Nanobody edits against a RelE family toxin, step by step

The target is a type II toxin-antitoxin system RelE family toxin from Desulfonatronovibrionaceae, and the binder is a nanobody.

Target sequence: MSLASWKIRFDRHAKKELLSLDRQGQADIWSYLLNRIAPAEDPRIYGDPLRKDLAGFWKYRVGSYRIIVEIRDQELVVLVVRVGNRKNVYGGH

Starting nanobody: QVQLVESGGGLVQAGGSLRLSCAASGFEGDYLVYWWYRQAPGKEREWVAAIVYDDGNTWYADSVKGRFTISRDNAKNTVYLQMNSLKPEDTAVYYCNVVKFDSDNWIEQYWGQGTQVTVSA

In silico complex, binder last:
């Protein structure tokens, strides 16, 4: 079985969140998504499942930042739905 | 038409220096991130340096920190990798890569054809 790279897409809100971060935050999140998540055999191994209102989503920790994703196995897609520091991501923004 | 062309590879003795260039054409869009990757025979391709084109922010793999420097020349639409204190283990084909968003917010990647760097003992 050939190894497939996961395709990454940003929800429009998450793209705005990424672009609003300082330069280091954007670089850290790009590096994490492209070099850790996209080439992973199973991107879930790097993250934690979320509960309650966000059940069915996963989070990744990148320093003080969090990335919230939906993982779609049939399409081999990681959809980024939120990006931000841990306070803002959990605060329901 | 999108194109990336690497140049500047060659043969050098350990301790020497090389400067790689990546000339880009045909790119439009926001938040272009240029990467240098390398791949030695029989090994996985690995990233070594990156630069955010618009603001010049950079980062490096631990194996090259302090020895390699990525930079840009916006007037020439070119990204450089200055490689100093080269070691035999730096021997690889070096690839330029660009990452961007498309119109549907998918991440797209583009690769050059690579340039060979060989470091002799």

Every structure and every outcome below is computed, not measured: the complexes were modelled, and each edit's effect on binding was predicted from those models. Residues are numbered sequentially along each chain, not by an antibody scheme.

1. Step one combined two edits: leucine in place of Trp35 in CDR1, and tyrosine in place of Ile107 in CDR3. Trp35 had rested against the target's Ser31 and Leu34. Ile107 had paired backbone to backbone with the target's Ile8 and sat against Ile8, Phe10, Trp30 and Leu34. With both edits tagged, the binder was predicted to bind the target far less readily, so the incumbent stayed. The model gave no trustworthy placement for either new side chain. Tyrosine may have been too large and too polar for that greasy spot, but the two edits can't be separated here.

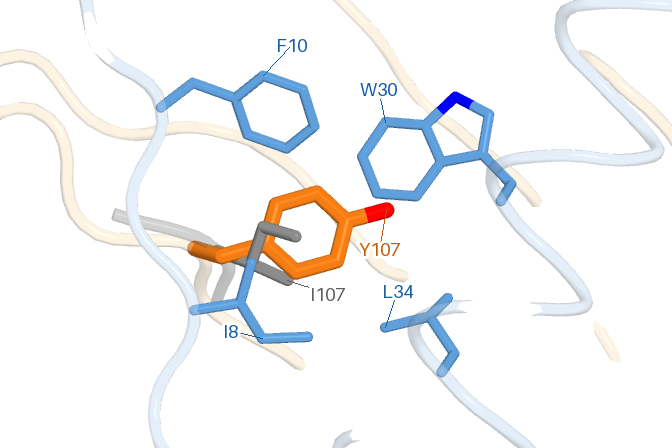
Tyrosine in place of Ile107, laid onto the earlier design's pose, with the old side chain gray, the new one orange, and the target's Ile8, Phe10, Trp30 and Leu34 blue. These views use one predicted model apiece and draw its polar contacts as dashes; the text follows the consensus of the predictions, so the two can differ.

2. Step two paired alanine in place of Asp55 in CDR2 with histidine in place of Phe101 in CDR3. Asp55 had formed a salt bridge with the target's Arg23, while Phe101 had lain across the target's Phe10, Lys15, Leu18 and Trp30. Logged together, the edits gave a predicted affinity for the target that worsened by a large margin, and the incumbent was kept. No reliable contacts came out of the model. Alanine can't carry the charge that faced Arg23, and histidine is smaller and more polar than phenylalanine; either loss, or both, could be behind the result.

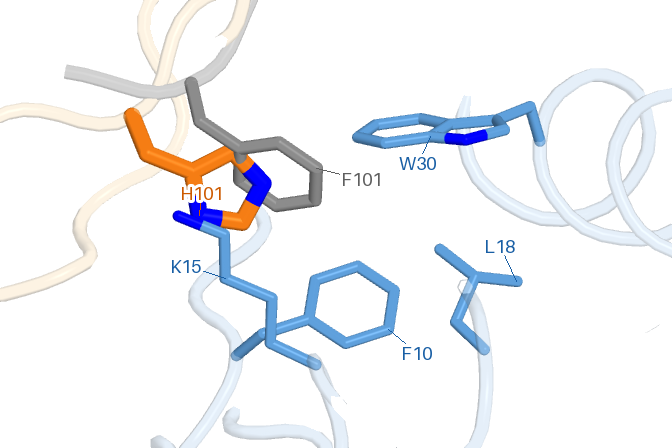
Histidine in place of Phe101, with the target's Phe10, Lys15, Leu18 and Trp30.

3. Step three put valine in place of Tyr31 in CDR1. The tyrosine had leaned on the target's Leu19, on a helix. Relative to the incumbent, the edit was predicted to disfavor complex formation with the target, a plain loss, and it was not carried forward. The valine's position could not be modelled with confidence. The likely reason is size: valine is much smaller than tyrosine and has no ring to cover Leu19.

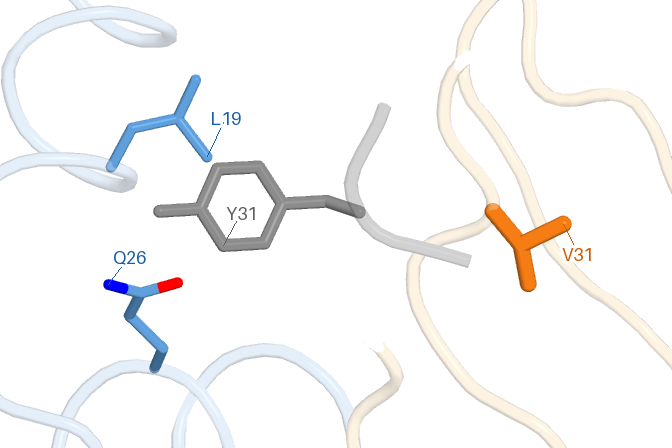
Valine in place of Tyr31, laid onto the earlier design's pose, with the target's Leu19 and Gln26.

4. Step four returned to CDR3 with tryptophan in place of Ile107, the residue that paired with the backbone of the target's Ile8 and filled the space beside Ile8, Phe10, Trp30 and Leu34. With this edit tagged, the binder was predicted to bind the target less readily, and the incumbent stood. The modelled interface was too uncertain to read contacts from. Tryptophan is greasy enough for the site, so its bulk is the more likely problem.

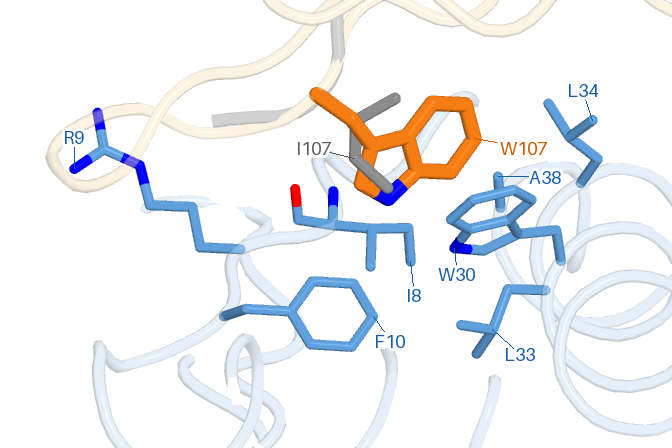
Tryptophan in place of Ile107, with the target's Ile8, Arg9, Phe10, Trp30, Leu33, Leu34 and Ala38.

5. Step five placed isoleucine at CDR3 position 105, in place of Asn105. That asparagine had shared a backbone-to-backbone hydrogen bond with the target's Phe10, touched the Phe10 side chain, and hydrogen bonded to the target's Lys15. Once logged, the edit gave a predicted affinity that worsened greatly, so the incumbent remained. Again the model offered no dependable contacts. Isoleucine puts a bulky, greasy side chain next to a charged lysine and can't hydrogen bond to it, which probably suited the spot badly.

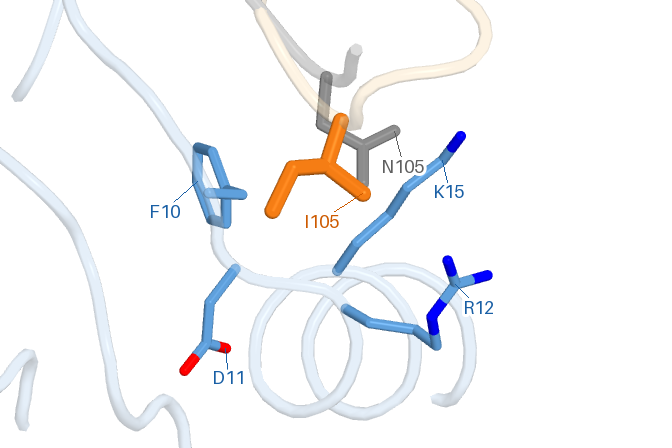
Isoleucine in place of Asn105, with the target's Phe10, Asp11, Arg12 and Lys15.

6. Step six tried asparagine in place of Tyr31, the CDR1 residue resting on the target's Leu19. Relative to the incumbent, this edit was predicted to disfavor complex formation with the target, again by a plain margin, and it was dropped. The new side chain had no pose worth trusting. Asparagine is both smaller and more polar than tyrosine, so it was probably a poor partner for a leucine.

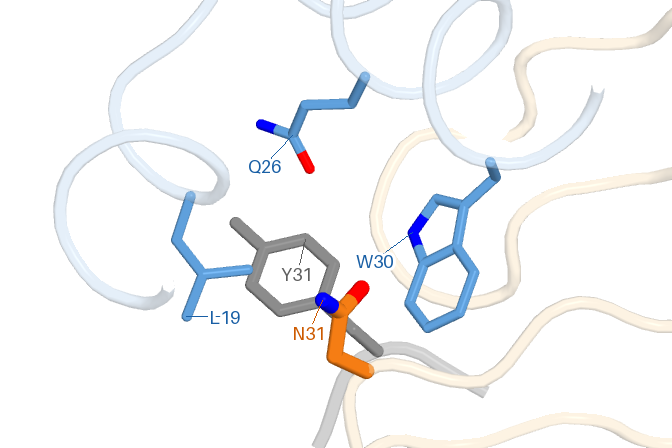
Asparagine in place of Tyr31, laid onto the earlier design's pose, with the target's Leu19, Gln26 and Trp30.

7. Step seven set isoleucine in place of Phe101 in CDR3. The phenylalanine had covered the target's Phe10, Lys15, Leu18 and Trp30. With the edit tagged, the binder was predicted to bind the target less readily, and the incumbent was retained. The contacts of the isoleucine could not be established. It stays greasy but is smaller and lacks the flat aromatic ring, so it may have covered less of this mixed patch.

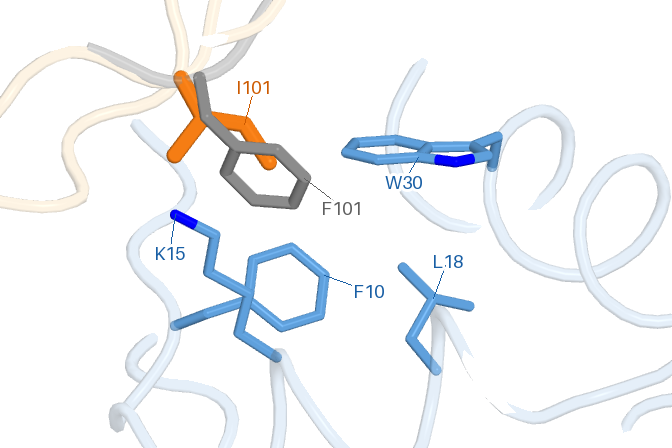
Isoleucine in place of Phe101, with the target's Phe10, Lys15, Leu18 and Trp30.

8. Step eight exchanged a CDR2 aromatic, with methionine in place of Trp59. The tryptophan had touched only the target's Ala27. With the edit logged, affinity for the target was predicted to be maintained, and the incumbent was left unchanged. Methionine met the same Ala27. A small alanine probably asks little of its partner beyond a greasy surface, which both side chains supply.

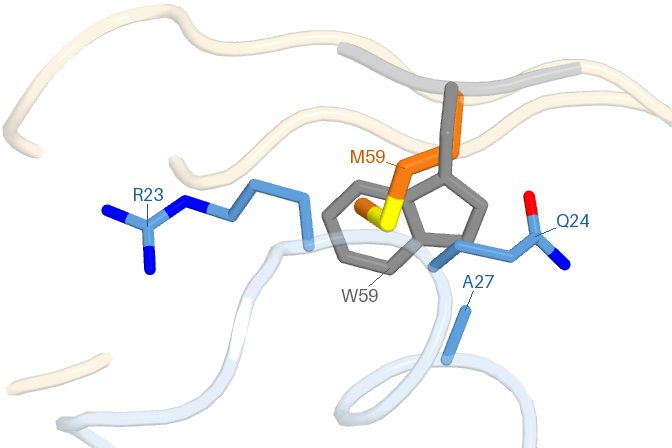
Methionine in place of Trp59, with the old binder laid onto the new pose and the target's Arg23, Gln24 and Ala27.

9. Step nine put tryptophan in place of Asp55 in CDR2, the residue forming the salt bridge with the target's Arg23. Relative to the incumbent, the edit was predicted to disfavor complex formation with the target, a plain drop, so it went no further. No confident arrangement emerged for the tryptophan. It can lie against an arginine but can't neutralize its charge, and losing that pairing is the simplest explanation.

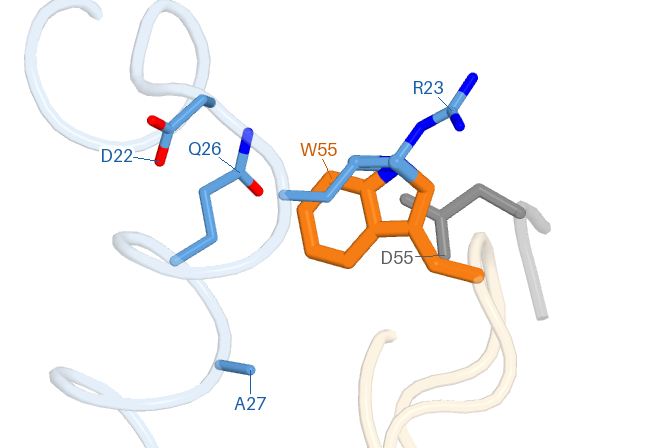
Tryptophan in place of Asp55, with the target's Asp22, Arg23, Gln26 and Ala27.

10. Step ten made two CDR3 edits at once: leucine in place of Phe101 and glycine in place of Asn105. Phe101 had covered the target's Phe10, Lys15, Leu18 and Trp30; Asn105 had bonded to Phe10 through its backbone and to Lys15 as well. With the pair tagged, the binder was predicted to bind the target about as before, and the incumbent was not replaced. Leucine kept Lys15 and Trp30 but lost Phe10 and Leu18. Glycine kept only the backbone bond to Phe10. The backbone of the binder's Asp102 gained a hydrogen bond to Lys15, which may have offset part of the loss.

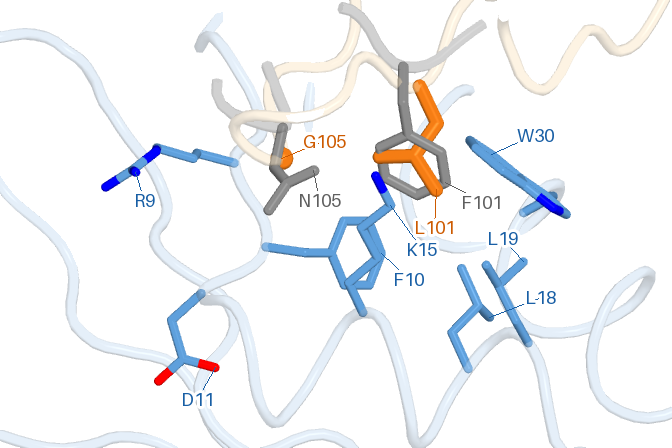
Leucine in place of Phe101 and glycine in place of Asn105, with the target's Arg9, Phe10, Asp11, Lys15, Leu18, Leu19 and Trp30.

11. Step eleven set phenylalanine in place of Asn57 in CDR2. The asparagine had lain against the target's Arg23. With the edit logged, affinity for the target was predicted to improve by a large margin, and this version became the new incumbent. Phenylalanine covered Arg23 and also reached the neighboring Gln24, while the binder's Trp59 picked up a hydrogen bond to the target's Ser31. A broad aromatic ring can cover the long arginine side chain better than a short asparagine can, which probably accounts for some of the gain.

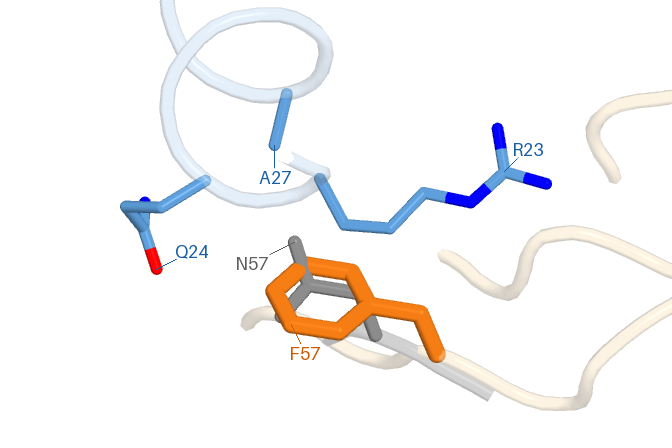
Phenylalanine in place of Asn57, with the target's Arg23, Gln24 and Ala27.

12. Step twelve went back to CDR3 with valine in place of Ile107. In the new incumbent, Ile107 paired with the backbone of the target's Ile8 and sat against Ile8, Phe10 and Trp30. Relative to that incumbent, the edit was predicted to favor complex formation with the target, a plain gain, and it was carried forward. Valine kept every one of those contacts, and the binder's Asp55 now also lay against the target's Arg23. Because the direct contacts were the same, they don't explain the gain; a slightly smaller side chain may simply have fitted more easily.

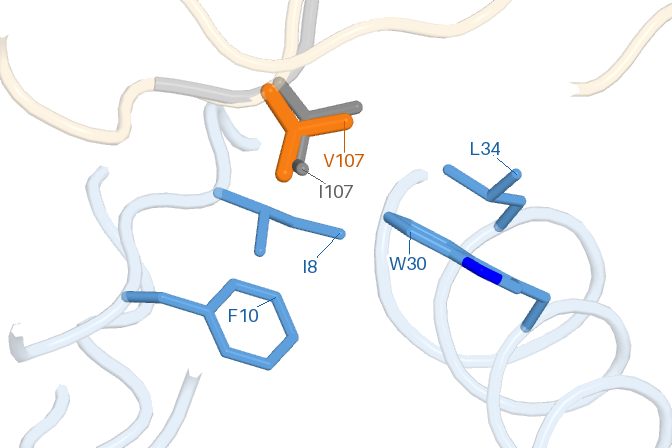
Valine in place of Ile107, with the target's Ile8, Phe10, Trp30 and Leu34.

13. Step thirteen repeated an earlier edit on the improved design: valine in place of Tyr31. The tyrosine now did more, resting on the target's Leu19 and Trp30 and hydrogen bonding to Gln26 and Trp30. With the edit tagged, the binder was predicted to bind the target about as before, and the incumbent kept its place. Valine made no lasting contact of its own, but the binder's neighboring Leu32 moved against Trp30. That greasy contact may have made up for some of the loss, though the contacts don't fully explain the result.

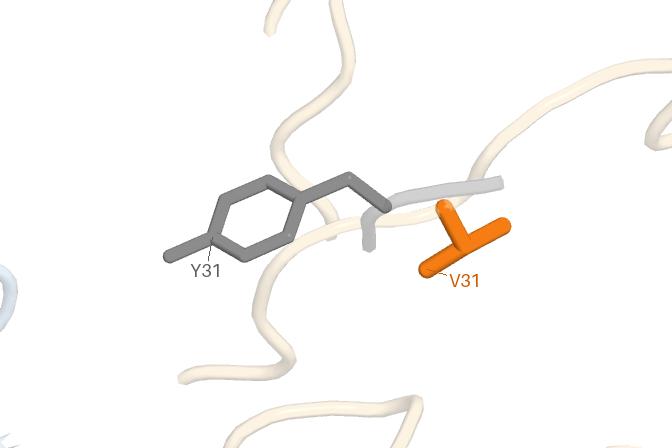
Valine in place of Tyr31, with the old binder laid onto the new pose and no target residue close enough to be drawn.

14. Step fourteen placed isoleucine in place of Val33 in CDR1, a residue that only grazed the target's Trp30. With it logged, affinity for the target was predicted to be maintained, so the incumbent was unchanged. The longer isoleucine did settle against Trp30. One extra greasy contact of this size was probably too small to matter.

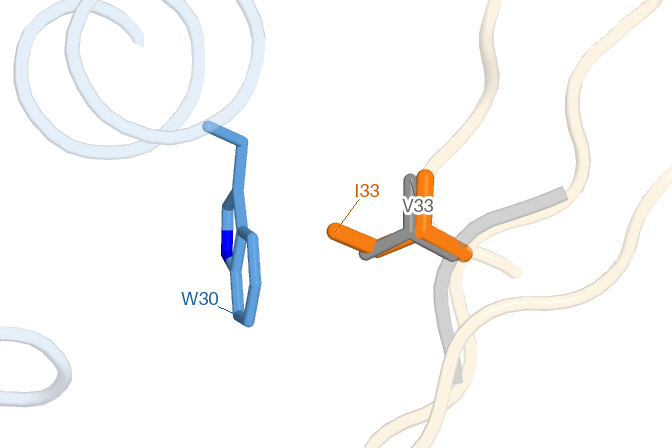
Isoleucine in place of Val33, with the target's Trp30.

15. Step fifteen joined two CDR3 edits: glutamine in place of Asp104 and phenylalanine in place of Val107. Asp104 had used its backbone to hydrogen bond to the target's Arg9, and Val107 had paired with Ile8 while touching Ile8, Phe10 and Trp30. Relative to the incumbent, the pair was predicted to disfavor complex formation with the target strongly, and it was rejected. Both backbone bonds survived, and phenylalanine even added Leu33 and Leu34, so the contacts alone don't explain the loss. Removing a negative charge near Arg9, or forcing a larger ring into the valine's place, could each have contributed.

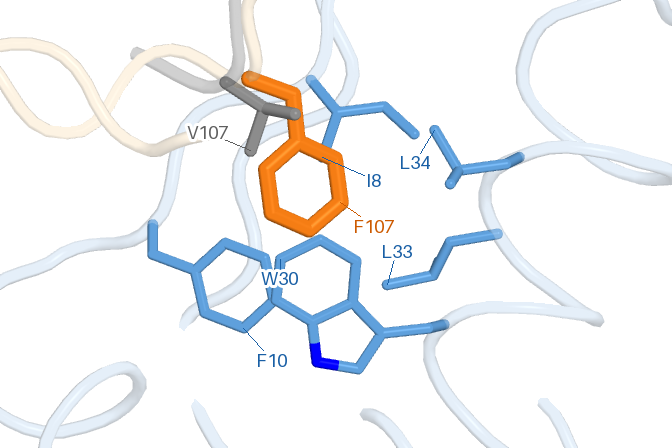
Phenylalanine in place of Val107, with the target's Ile8, Phe10, Trp30, Leu33 and Leu34.

16. Step sixteen tested leucine in place of Phe101 by itself. In the incumbent, the phenylalanine lay against the target's Phe10, Lys15 and Trp30. With the edit tagged, the binder was predicted to bind the target less readily, and the incumbent held. Leucine still met Phe10 and Lys15 but let go of Trp30, although the side chain of the binder's Asn105 gained a hydrogen bond to the backbone of Phe10. The lost aromatic contact with Trp30 probably outweighed that bond.

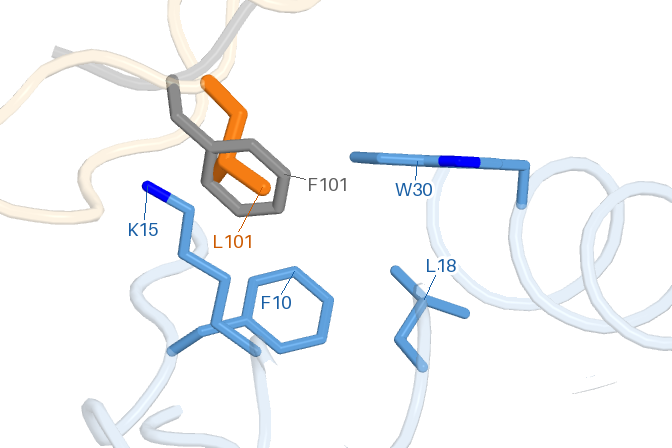
Leucine in place of Phe101, with the target's Phe10, Lys15, Leu18 and Trp30.

17. Step seventeen put glutamate in place of Trp106 in CDR3. The tryptophan had spread over the target's Lys7, Arg9 and Val77, all on strands. With the edit logged, affinity for the target was predicted to worsen plainly, and the incumbent stayed. Glutamate touched Lys7 and formed a salt bridge with Arg9, but contact with Val77 was gone, as was the backbone hydrogen bond from the binder's Asp104 to Arg9. Charge pairing apparently did not repay the loss of a large aromatic surface.

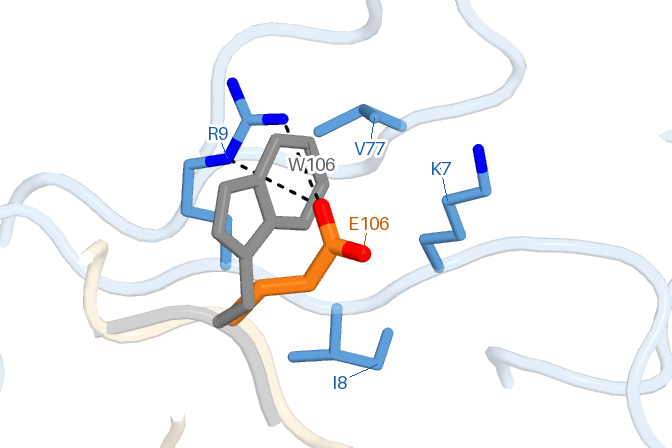
Glutamate in place of Trp106, with the target's Lys7, Ile8, Arg9 and Val77.

18. Step eighteen changed two CDR2 residues, with phenylalanine in place of Val52 and serine in place of Asp54. Neither original residue had held a steady contact with the target. Relative to the incumbent, the pair was predicted to favor complex formation with the target, a plain gain, and both edits were carried forward. Phe52 lay against the target's Arg23, Gln26, Ala27 and Trp30, and Ser54 hydrogen bonded to Arg23. The large aromatic ring probably helped by filling space that valine had left open, but the two edits were never tried apart.

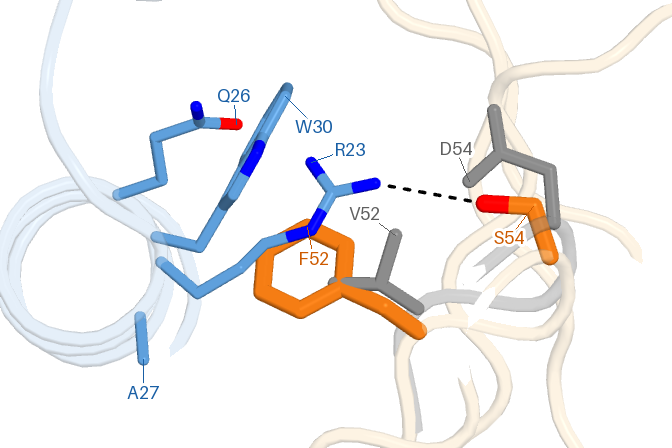
Phenylalanine in place of Val52 and serine in place of Asp54, with the target's Arg23, Gln26, Ala27 and Trp30.

19. Step nineteen set glutamate in place of Asp55 in CDR2, the residue in the salt bridge with the target's Arg23. With the edit tagged, the binder was predicted to bind the target about as before, and the incumbent was kept. Glutamate preserved the salt bridge, while the binder's Ser54 lost its hydrogen bond to Arg23. Keeping the negative charge probably mattered more than the side chain's exact length.

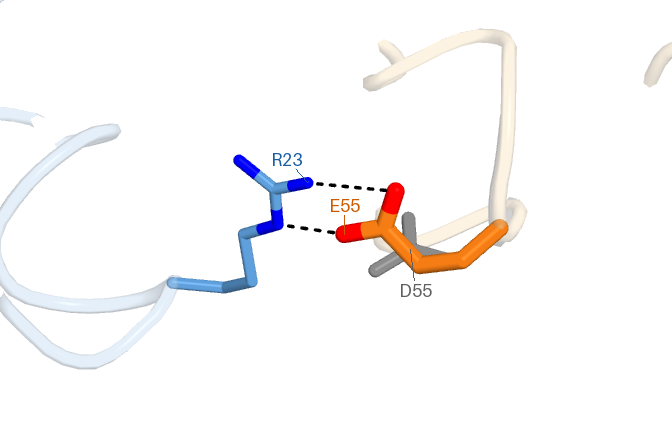
Glutamate in place of Asp55, with the target's Arg23.

The overall best was therefore the incumbent from step eighteen: the starting nanobody with Phe52, Ser54, Phe57 and Val107. It was predicted to bind far better than the start.

Final nanobody: QVQLVESGGGLVQAGGSLRLSCAASGFEGDYLVYWWYRQAPGKEREWVAAIFYSDGFTWYADSVKGRFTISRDNAKNTVYLQMNSLKPEDTAVYYCNVVKFDSDNWVEQYWGQGTQVTVSA

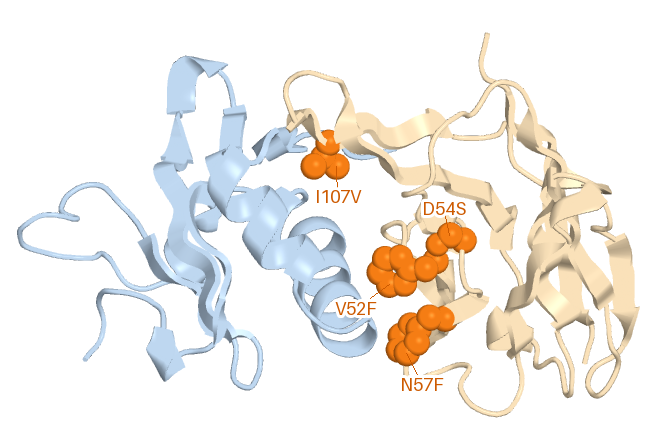
The whole final complex, with the target pale blue, the binder pale orange, and the side chains that differ from the start shown as orange spheres.

What this target wants from a binder, as far as the predictions go, is a mostly greasy, aromatic surface with a few well-placed polar partners. Around the target's Arg23, they favor an acid at position 55, aspartate or glutamate, with a broad aromatic at 57. Phenylalanine at 52 and serine at 54 came as a pair, so their shares of the gain are unknown.

In CDR3, position 107 favors a compact, branched greasy residue, valine over isoleucine. Tryptophan lost there on its own; tyrosine and phenylalanine lost in company with other edits. Position 101 favors phenylalanine, since isoleucine and leucine each lost alone, though leucine broke even when glycine sat at 105. At 105, asparagine is the safe choice and isoleucine one to avoid. Position 106 favors tryptophan over an acid, even with arginine and lysine close by.

Some positions look forgiving. Position 59 took methionine and position 33 took isoleucine without a predicted change. Tyrosine at 31 mattered in the starting design but could be replaced by valine later, so its value seems to depend on the rest of the interface. Trp35 and Asp104 were changed only alongside other edits, so keeping them is a cautious choice, not a tested one.